# Side-chain swaps in a minibinder against L-selectin

The target was L-selectin from Amphibalanus amphitrite, possibly a single domain of the protein.

Target sequence: MGGLFLSFLAPETSHYEYTWQEAAYQCASRGLVLVSIENYEKDHYIASLLRKYHVPFIWTSGTKHGYSFRWVNGKTIGPYSYSNWSRTGGNGYPQPDNREGHEYCLAVLNEFYHDGIVWHDIACHHKKAFICERPAKHPY

Starting minibinder sequence: SVNVNAMTMSDLLVTGIAVAEFIAQKKAKNEKQRKRLKEIRKRLEELSDLYEAGKLSKDQEQEVKDLYLEIVAAAQSN

Backbone model:
Amino acid sequence: MGGLFLSFLAPETSHYEYTWQEAAYQCASRGLVLVSIENYEKDHYIASLLRKYHVPFIWTSGTKHGYSFRWVNGKTIGPYSYSNWSRTGGNGYPQPDNREGHEYCLAVLNEFYHDGIVWHDIACHHKKAFICERPAKHPY
Amino acid sequence: SVNVNAMTMSDLLVTGIAVAEFIAQKKAKNEKQRKRLKEIRKRLEELSDLYEAGKLSKDQEQEVKDLYLEIVAAAQSN
């Protein structure tokens, strides 16, 4: 789990919140990418950070493509992949057509709806903290 | 510095389009840079369509990497 950039801890970013696009820019300027939460261990670790530092929400690399979310590395979040979607917030319904290809983004919310530290589909223009990671090595 | 050879094509395309658009809209230091980043975003969108269709050539993969490096350089210098 080393090598994460935590916007809520770094002096240059901790006093601001960012749209998804701004967060992507902040990660890219550091040679990083927004975090992809592909497994329970990573999700649990991130949740522990949000709880410890009282962070209400962060952006991840997840973006909506049609009716499905994908991580920035291209992996689709589907029925056989790890996920931690809230059942009570955000409602998860399909959204209007997005001419730029990204209208809804995946955020981790910390007890925002008293539903745990879980994933929500949030309009990408909302402002949040963010977490970056080193880009994936060529897995193939 | 960023190692584009360690990034998937999806990483480069998705992140590159978002960052190029952001720079063009909010961070460009002059109109020449704004115009260039708009051109890069448009080209990456075309390359993204080809990638999704399974039609991205090896030369086009290198083009994506080169464009992404240009975006990061702009982000780091602005």

Every structure and outcome described here was computed, and no affinity was measured.

## Trial 1: Val2Ile

With Val2Ile, the binder came out behind the starting design in the prediction. Val2, in the binder's N-terminal loop, rested against target Gly31, and isoleucine did the same. The extra methyl group found no new partner, but the contacts did not explain the decline. The starting design remained the baseline, the best design so far and the one on which the next swap was made.

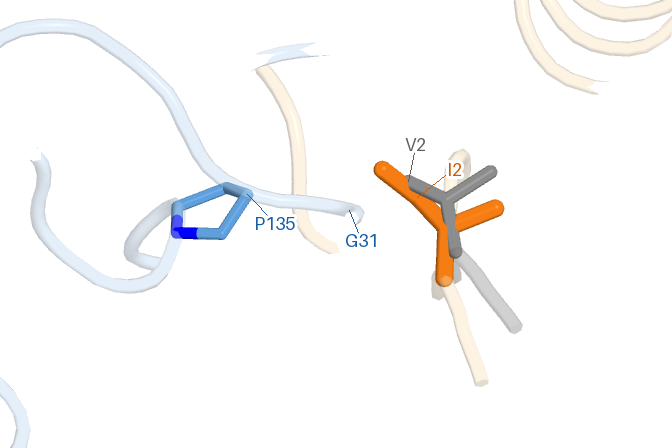
Val2Ile is shown with target Gly31 and Pro135, the old side chain in gray, the new one in orange and the target's residues in blue. Each close-up shows one of several predicted models, with close polar atoms joined by dashes; the description keeps to bonds found in a majority of the models.

## Trial 2: Phe22Tyr and Glu52Asp

Predicted affinity fell when Phe22Tyr and Glu52Asp were made together. In the binder's first helix, tyrosine lay against target Gln21, Glu22 and Tyr25, just as phenylalanine had. In the second helix, Glu52 had formed a salt bridge with target Arg70, whereas aspartate made no lasting contact. Aspartate carries the same charge on a shorter side chain and probably could not reach, though the added hydroxyl at position 22 may also have contributed. Neither swap was kept.

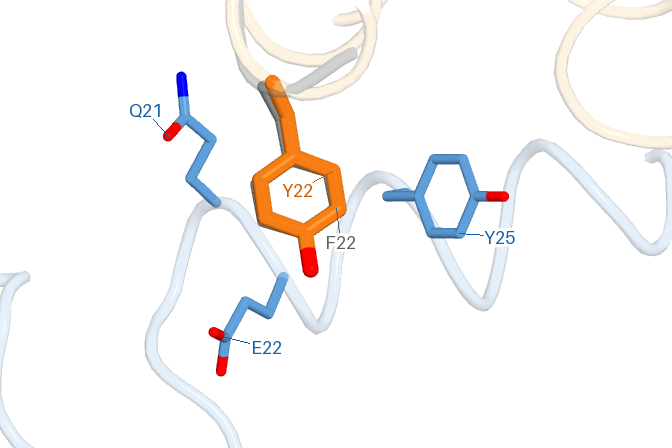
Phe22Tyr is shown with target Gln21, Glu22 and Tyr25.

## Trial 3: Ser10Ala and Glu21Met

Ser10Ala with Glu21Met, both in the first helix, came out far behind in the prediction. Ser10 had hydrogen-bonded to the backbone of target Val72 and Gly74 and leaned on Asn73, while binder Glu21 had hydrogen-bonded to target Gln21. The variant could not be placed reliably on the target. Alanine lacks a hydroxyl and methionine is a poor hydrogen-bond partner, so either swap could have removed a polar anchor. The baseline stood.

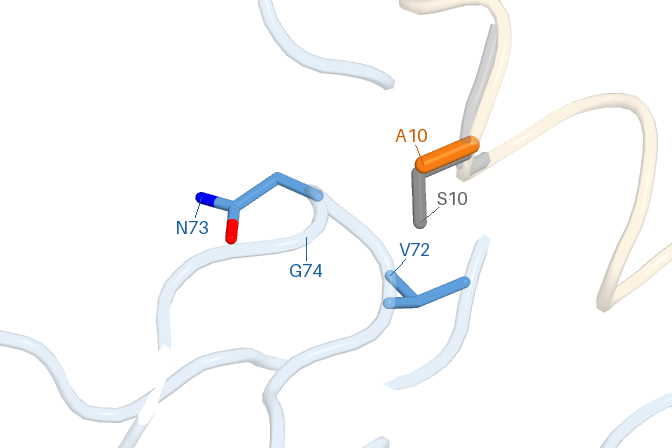
Ser10Ala is shown with target Val72, Asn73 and Gly74.

## Trial 4: Val19Gln

Val19Gln caused a large fall in predicted affinity and was discarded. Valine, in the first helix, had nestled against Ala24, Tyr25 and Ala28 on a target helix. With glutamine, the model found no dependable binding arrangement. A longer, polar side chain probably suited this nonpolar patch poorly, since burying an amide is costly unless it finds hydrogen-bond partners.

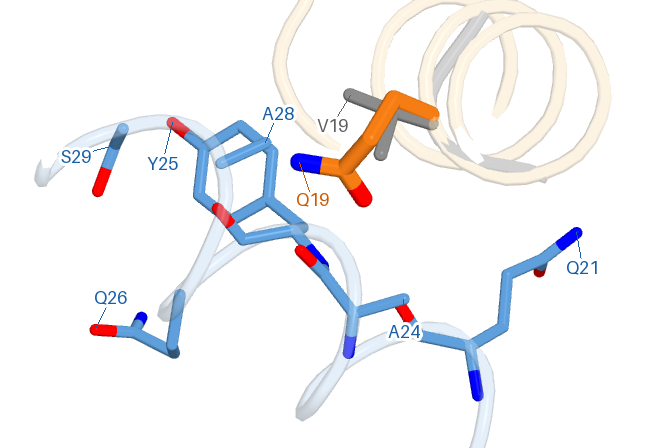
The Val19Gln variant is laid onto the earlier design's pose, with target Gln21, Ala24, Tyr25, Gln26, Ala28 and Ser29.

## Trial 5: Asn5Asp

Asn5Asp came out ahead in the prediction and became the new baseline. Asparagine, in the N-terminal loop, had only grazed target His138, and aspartate held no persistent contact with the target. The swap added a negative charge with almost no change in size, but no direct interaction accounted for the gain.

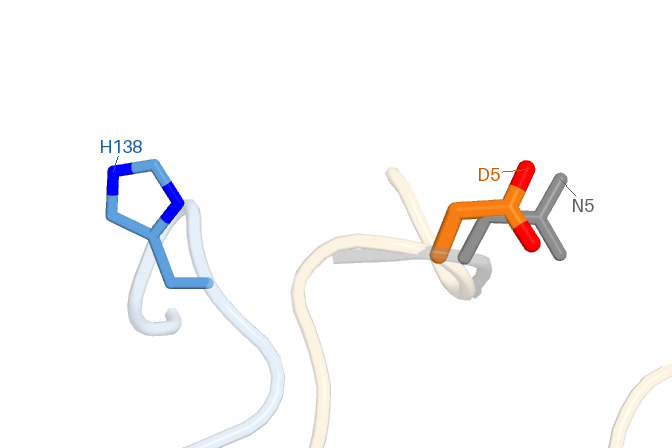
Asn5Asp is shown with target His138.

## Trial 6: Ile71Val

Predicted affinity held about level with Ile71Val. At this position in the binder's third helix, neither residue engaged the target consistently, so removing a methyl group apparently cost the interface nothing. The baseline retained isoleucine.

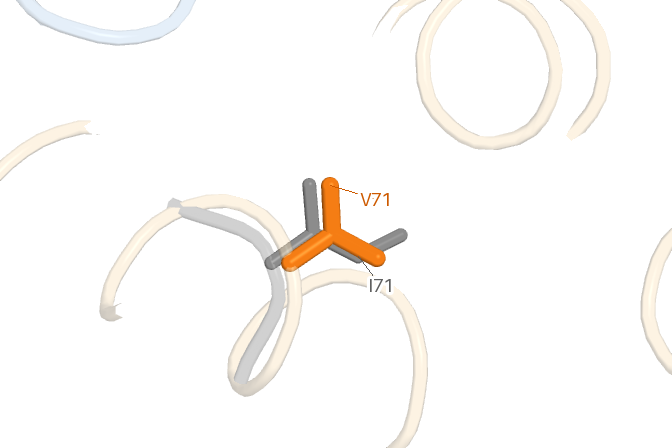
Ile71Val is shown with no target residue close enough to be drawn.

## Trial 7: Asp11Phe

The prediction put Asp11Phe far behind the baseline. Asp11, in the first helix, had lain against target Asn73 and hydrogen-bonded to its backbone. Phenylalanine gave up these interactions and pressed instead on target Val33 and Val72, while the main-chain hydrogen bond to Val72 survived. Elsewhere, binder Val2 left target Gly31 and binder Val14 left target Val72. The new nonpolar contacts seemed a poor exchange for the polar anchor, and the bulky ring may have displaced neighbouring parts of the binder. Aspartate stayed.

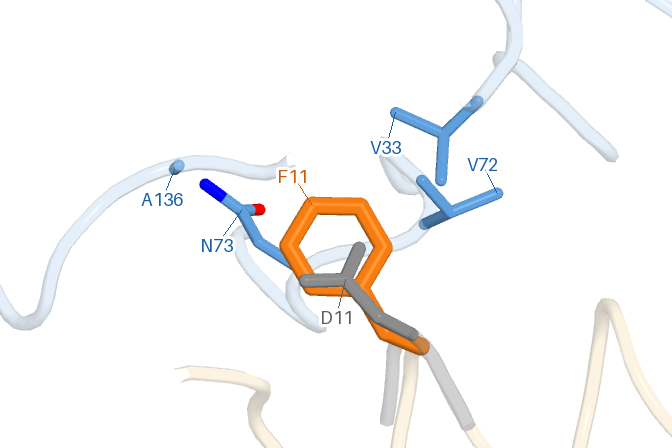
Asp11Phe is shown with target Val33, Val72, Asn73 and Ala136.

## Trial 8: Val72Ile

Swapping the binder's own Val72, as Val72Ile, left the prediction essentially unchanged. In the third helix, valine had just brushed target Ala28, and isoleucine settled against it. At the same time, binder Val19 lost touch with target Ala24 and Ala28. The gain in packing at one position may have been offset at the other, and the swap was not carried forward.

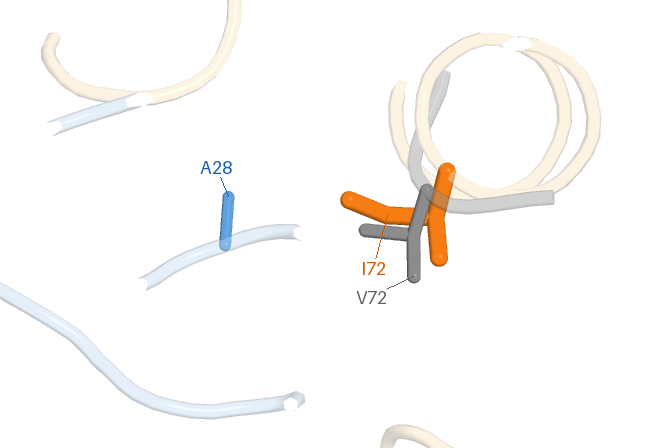
Binder Val72Ile is shown with target Ala28.

## Trial 9: Ile23Asn

Predicted affinity dropped steeply with Ile23Asn. Isoleucine, a helical turn beyond binder Val19, had sat against target Tyr25, and the asparagine variant had no trustworthy placement. A small amide probably made a poor substitute for a hydrocarbon surface beside the aromatic residue. Asparagine is also less favourable in helices, which may have added to the loss. The baseline did not change.

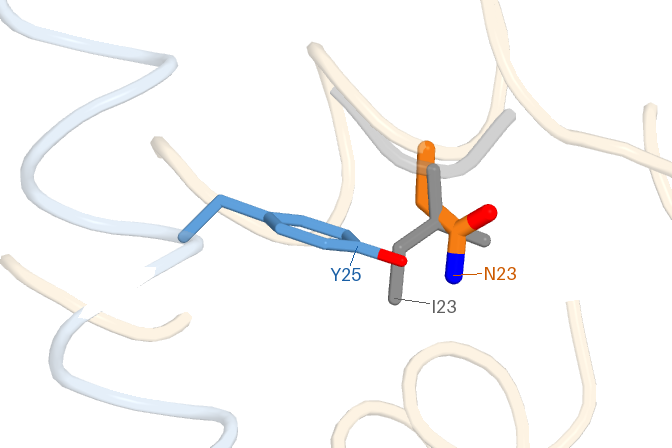
Ile23Asn is shown with target Tyr25.

## Trial 10: Val2Leu and Met7Arg

Together, the loop swaps Val2Leu and Met7Arg came out far behind in the prediction. Leucine lost the contact that valine had made with target Gly31, while arginine lay against target Pro135 as methionine had. Binder Ala6 gained a main-chain hydrogen bond to target His138, but binder Asp11 stopped packing against target Asn73, and binder Val19 against target Ala28. The changes suggested a shift that spread beyond the loop, caused perhaps by leucine's different branching or arginine's charge. Both swaps were dropped.

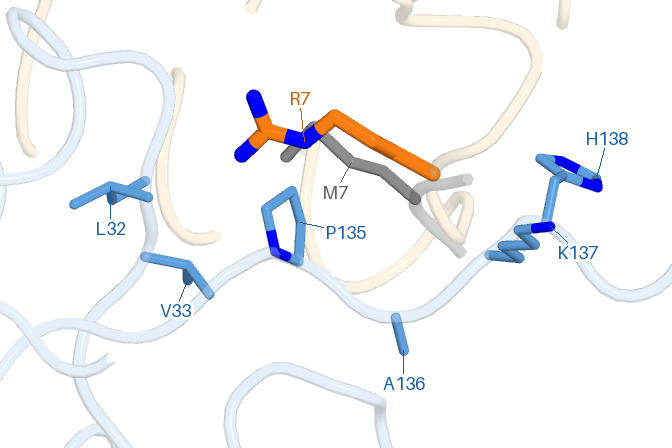
Met7Arg is shown with target Leu32, Val33, Pro135, Ala136, Lys137 and His138.

## Trial 11: Ala6Ile and Met7Leu

A large fall in predicted affinity followed Ala6Ile with Met7Leu. Binder Ala6 had rested on target Lys137 and Met7 on target Pro135, but the variant's position on the target was uncertain. Both replacements were nonpolar, which pointed to shape as a possible cause: isoleucine adds bulk beside the backbone, and leucine is branched where methionine is slender and flexible. Their effects could not be separated, and neither was retained.

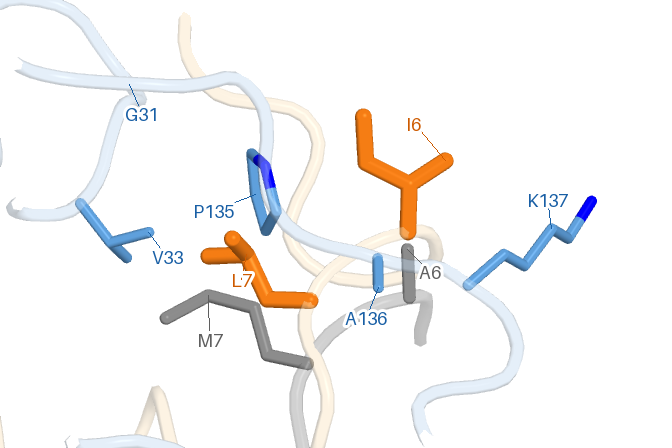
Ala6Ile and Met7Leu are shown with target Gly31, Val33, Pro135, Ala136 and Lys137.

## Trial 12: Leu12Met

Predicted affinity rose with Leu12Met, which joined Asn5Asp in the baseline. Neither leucine nor methionine at this first-helix position made sustained contact with the target. The more flexible side chain may have altered packing within the binder, but the interface contacts offered no explanation.

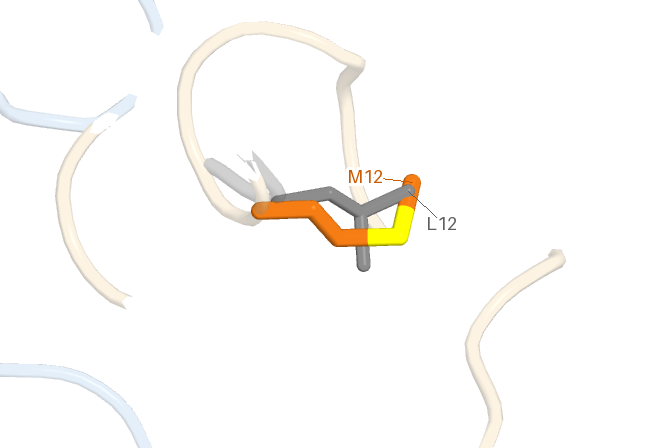
Leu12Met is shown with no target residue close enough to be drawn.

## Trial 13: Tyr51His

Tyr51His finished roughly even with the baseline in the prediction. Although it adjoined Glu52 in the binder's second helix, position 51 had no regular target partner with either ring. The smaller histidine appeared to be tolerated, but was not adopted.

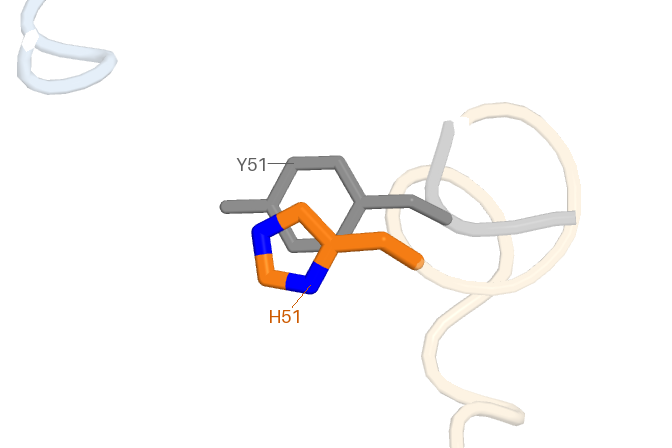
Tyr51His is shown with no target residue close enough to be drawn.

## Trial 14: Phe22Leu and Asn78Phe

Phe22Leu with Asn78Phe came out ahead in the prediction, and both entered the baseline. Leucine kept phenylalanine's contacts with target Gln21, Glu22 and Tyr25, so an aromatic ring was not needed to make them. At the binder's C-terminus, Phe78 only skimmed target Tyr25, as asparagine had. Binder Lys26 gained a salt bridge to target Glu22, while binder Val19 lost contact with target Ala28. The smaller leucine may have allowed a slightly different fit, but neither swap was tested alone.

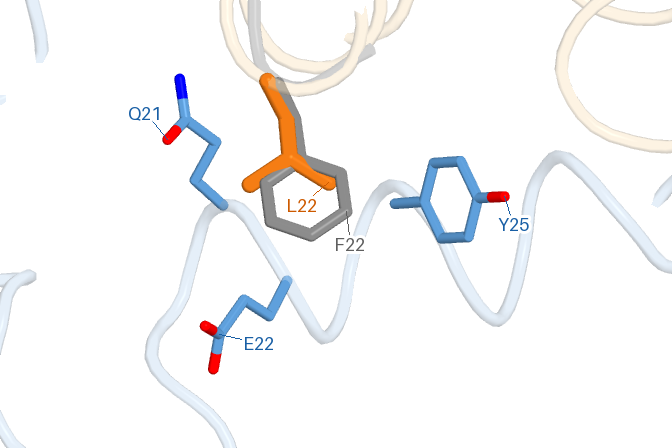
Phe22Leu is shown with target Gln21, Glu22 and Tyr25.

## Trial 15: Ala18Leu

Ala18Leu lowered predicted affinity sharply and was set aside. Ala18, in the first helix, had formed a hydrogen bond through its backbone to target Gln21, and the leucine variant yielded no convincing complex. Such a bond requires the helix to approach closely, so the larger side chain probably lacked room.

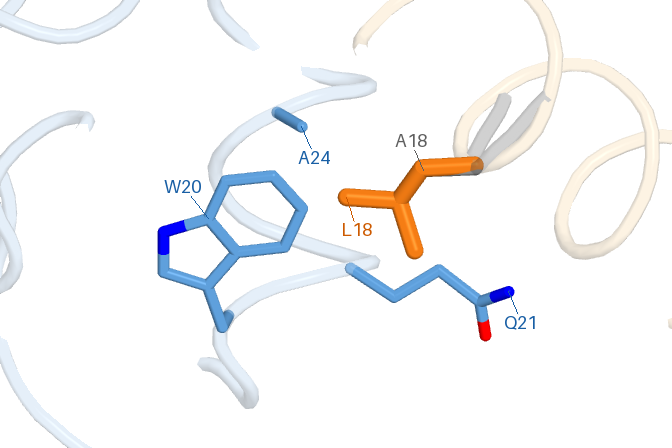
The Ala18Leu variant is laid onto the earlier design's pose, with target Trp20, Gln21 and Ala24.

## Trial 16: Gln25Asn

Gln25Asn made no appreciable difference to predicted affinity and was not kept. Binder Gln25, in the first helix, had only a marginal contact with target Gln21, and the shorter asparagine had no stable one. The salt bridge between binder Lys26 and target Glu22 also disappeared, suggesting that it contributed little.

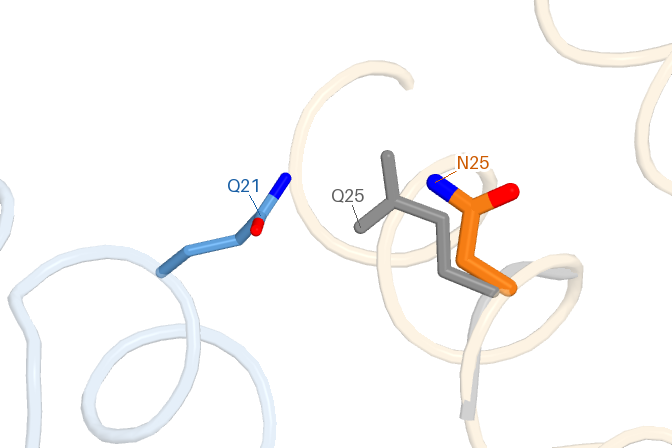
Binder Gln25Asn is shown with target Gln21.

## The final design

The best design was the baseline from trial 14, carrying Asn5Asp, Leu12Met, Phe22Leu and Asn78Phe. It came out far ahead of the starting design in the prediction, and its interface was modelled with confidence.

Final sequence: SVNVDAMTMSDMLVTGIAVAELIAQKKAKNEKQRKRLKEIRKRLEELSDLYEAGKLSKDQEQEVKDLYLEIVAAAQSF

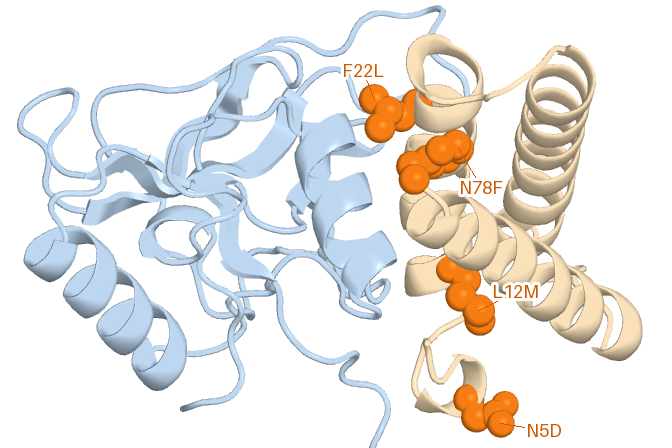
The whole final complex is shown with the target in pale blue, the binder in pale orange and the side chains that differ from the start as orange spheres.

## What the predictions favored against this target

The binder's first helix carried most of the interface. Against the target helix bearing Gln21, Ala24 and Tyr25, the predictions favored a small alanine at binder position 18 and nonpolar side chains at 19, 22 and 23. Bulk at 18 and amides at 19 or 23 each brought large predicted losses. Leucine served at 22, though it was tested only alongside Phe78. Binder Lys27, Ala75 and Gln76 completed the contacts around target Tyr25 and Ser29 but were never varied.

At the target loop from Val72 to Gly74, the predictions favored short polar side chains at binder positions 10 and 11, with an aromatic residue at 11 to be avoided. Paired swaps gave weaker support for keeping Ser10, Glu21 opposite target Gln21, and a glutamate long enough to reach target Arg70 from position 52.

Near target Gly31, Pro135 and Lys137, the binder's loop did best in the predictions with Val2, Ala6 and Met7, although only position 2 was changed alone. Asp5 and Met12 were favored without any firm target contact. Overall, the predictions favored preserving the close nonpolar fit and the hydrogen bonds to the target's backbone, and avoiding extra bulk or lost polar anchors where the chains met.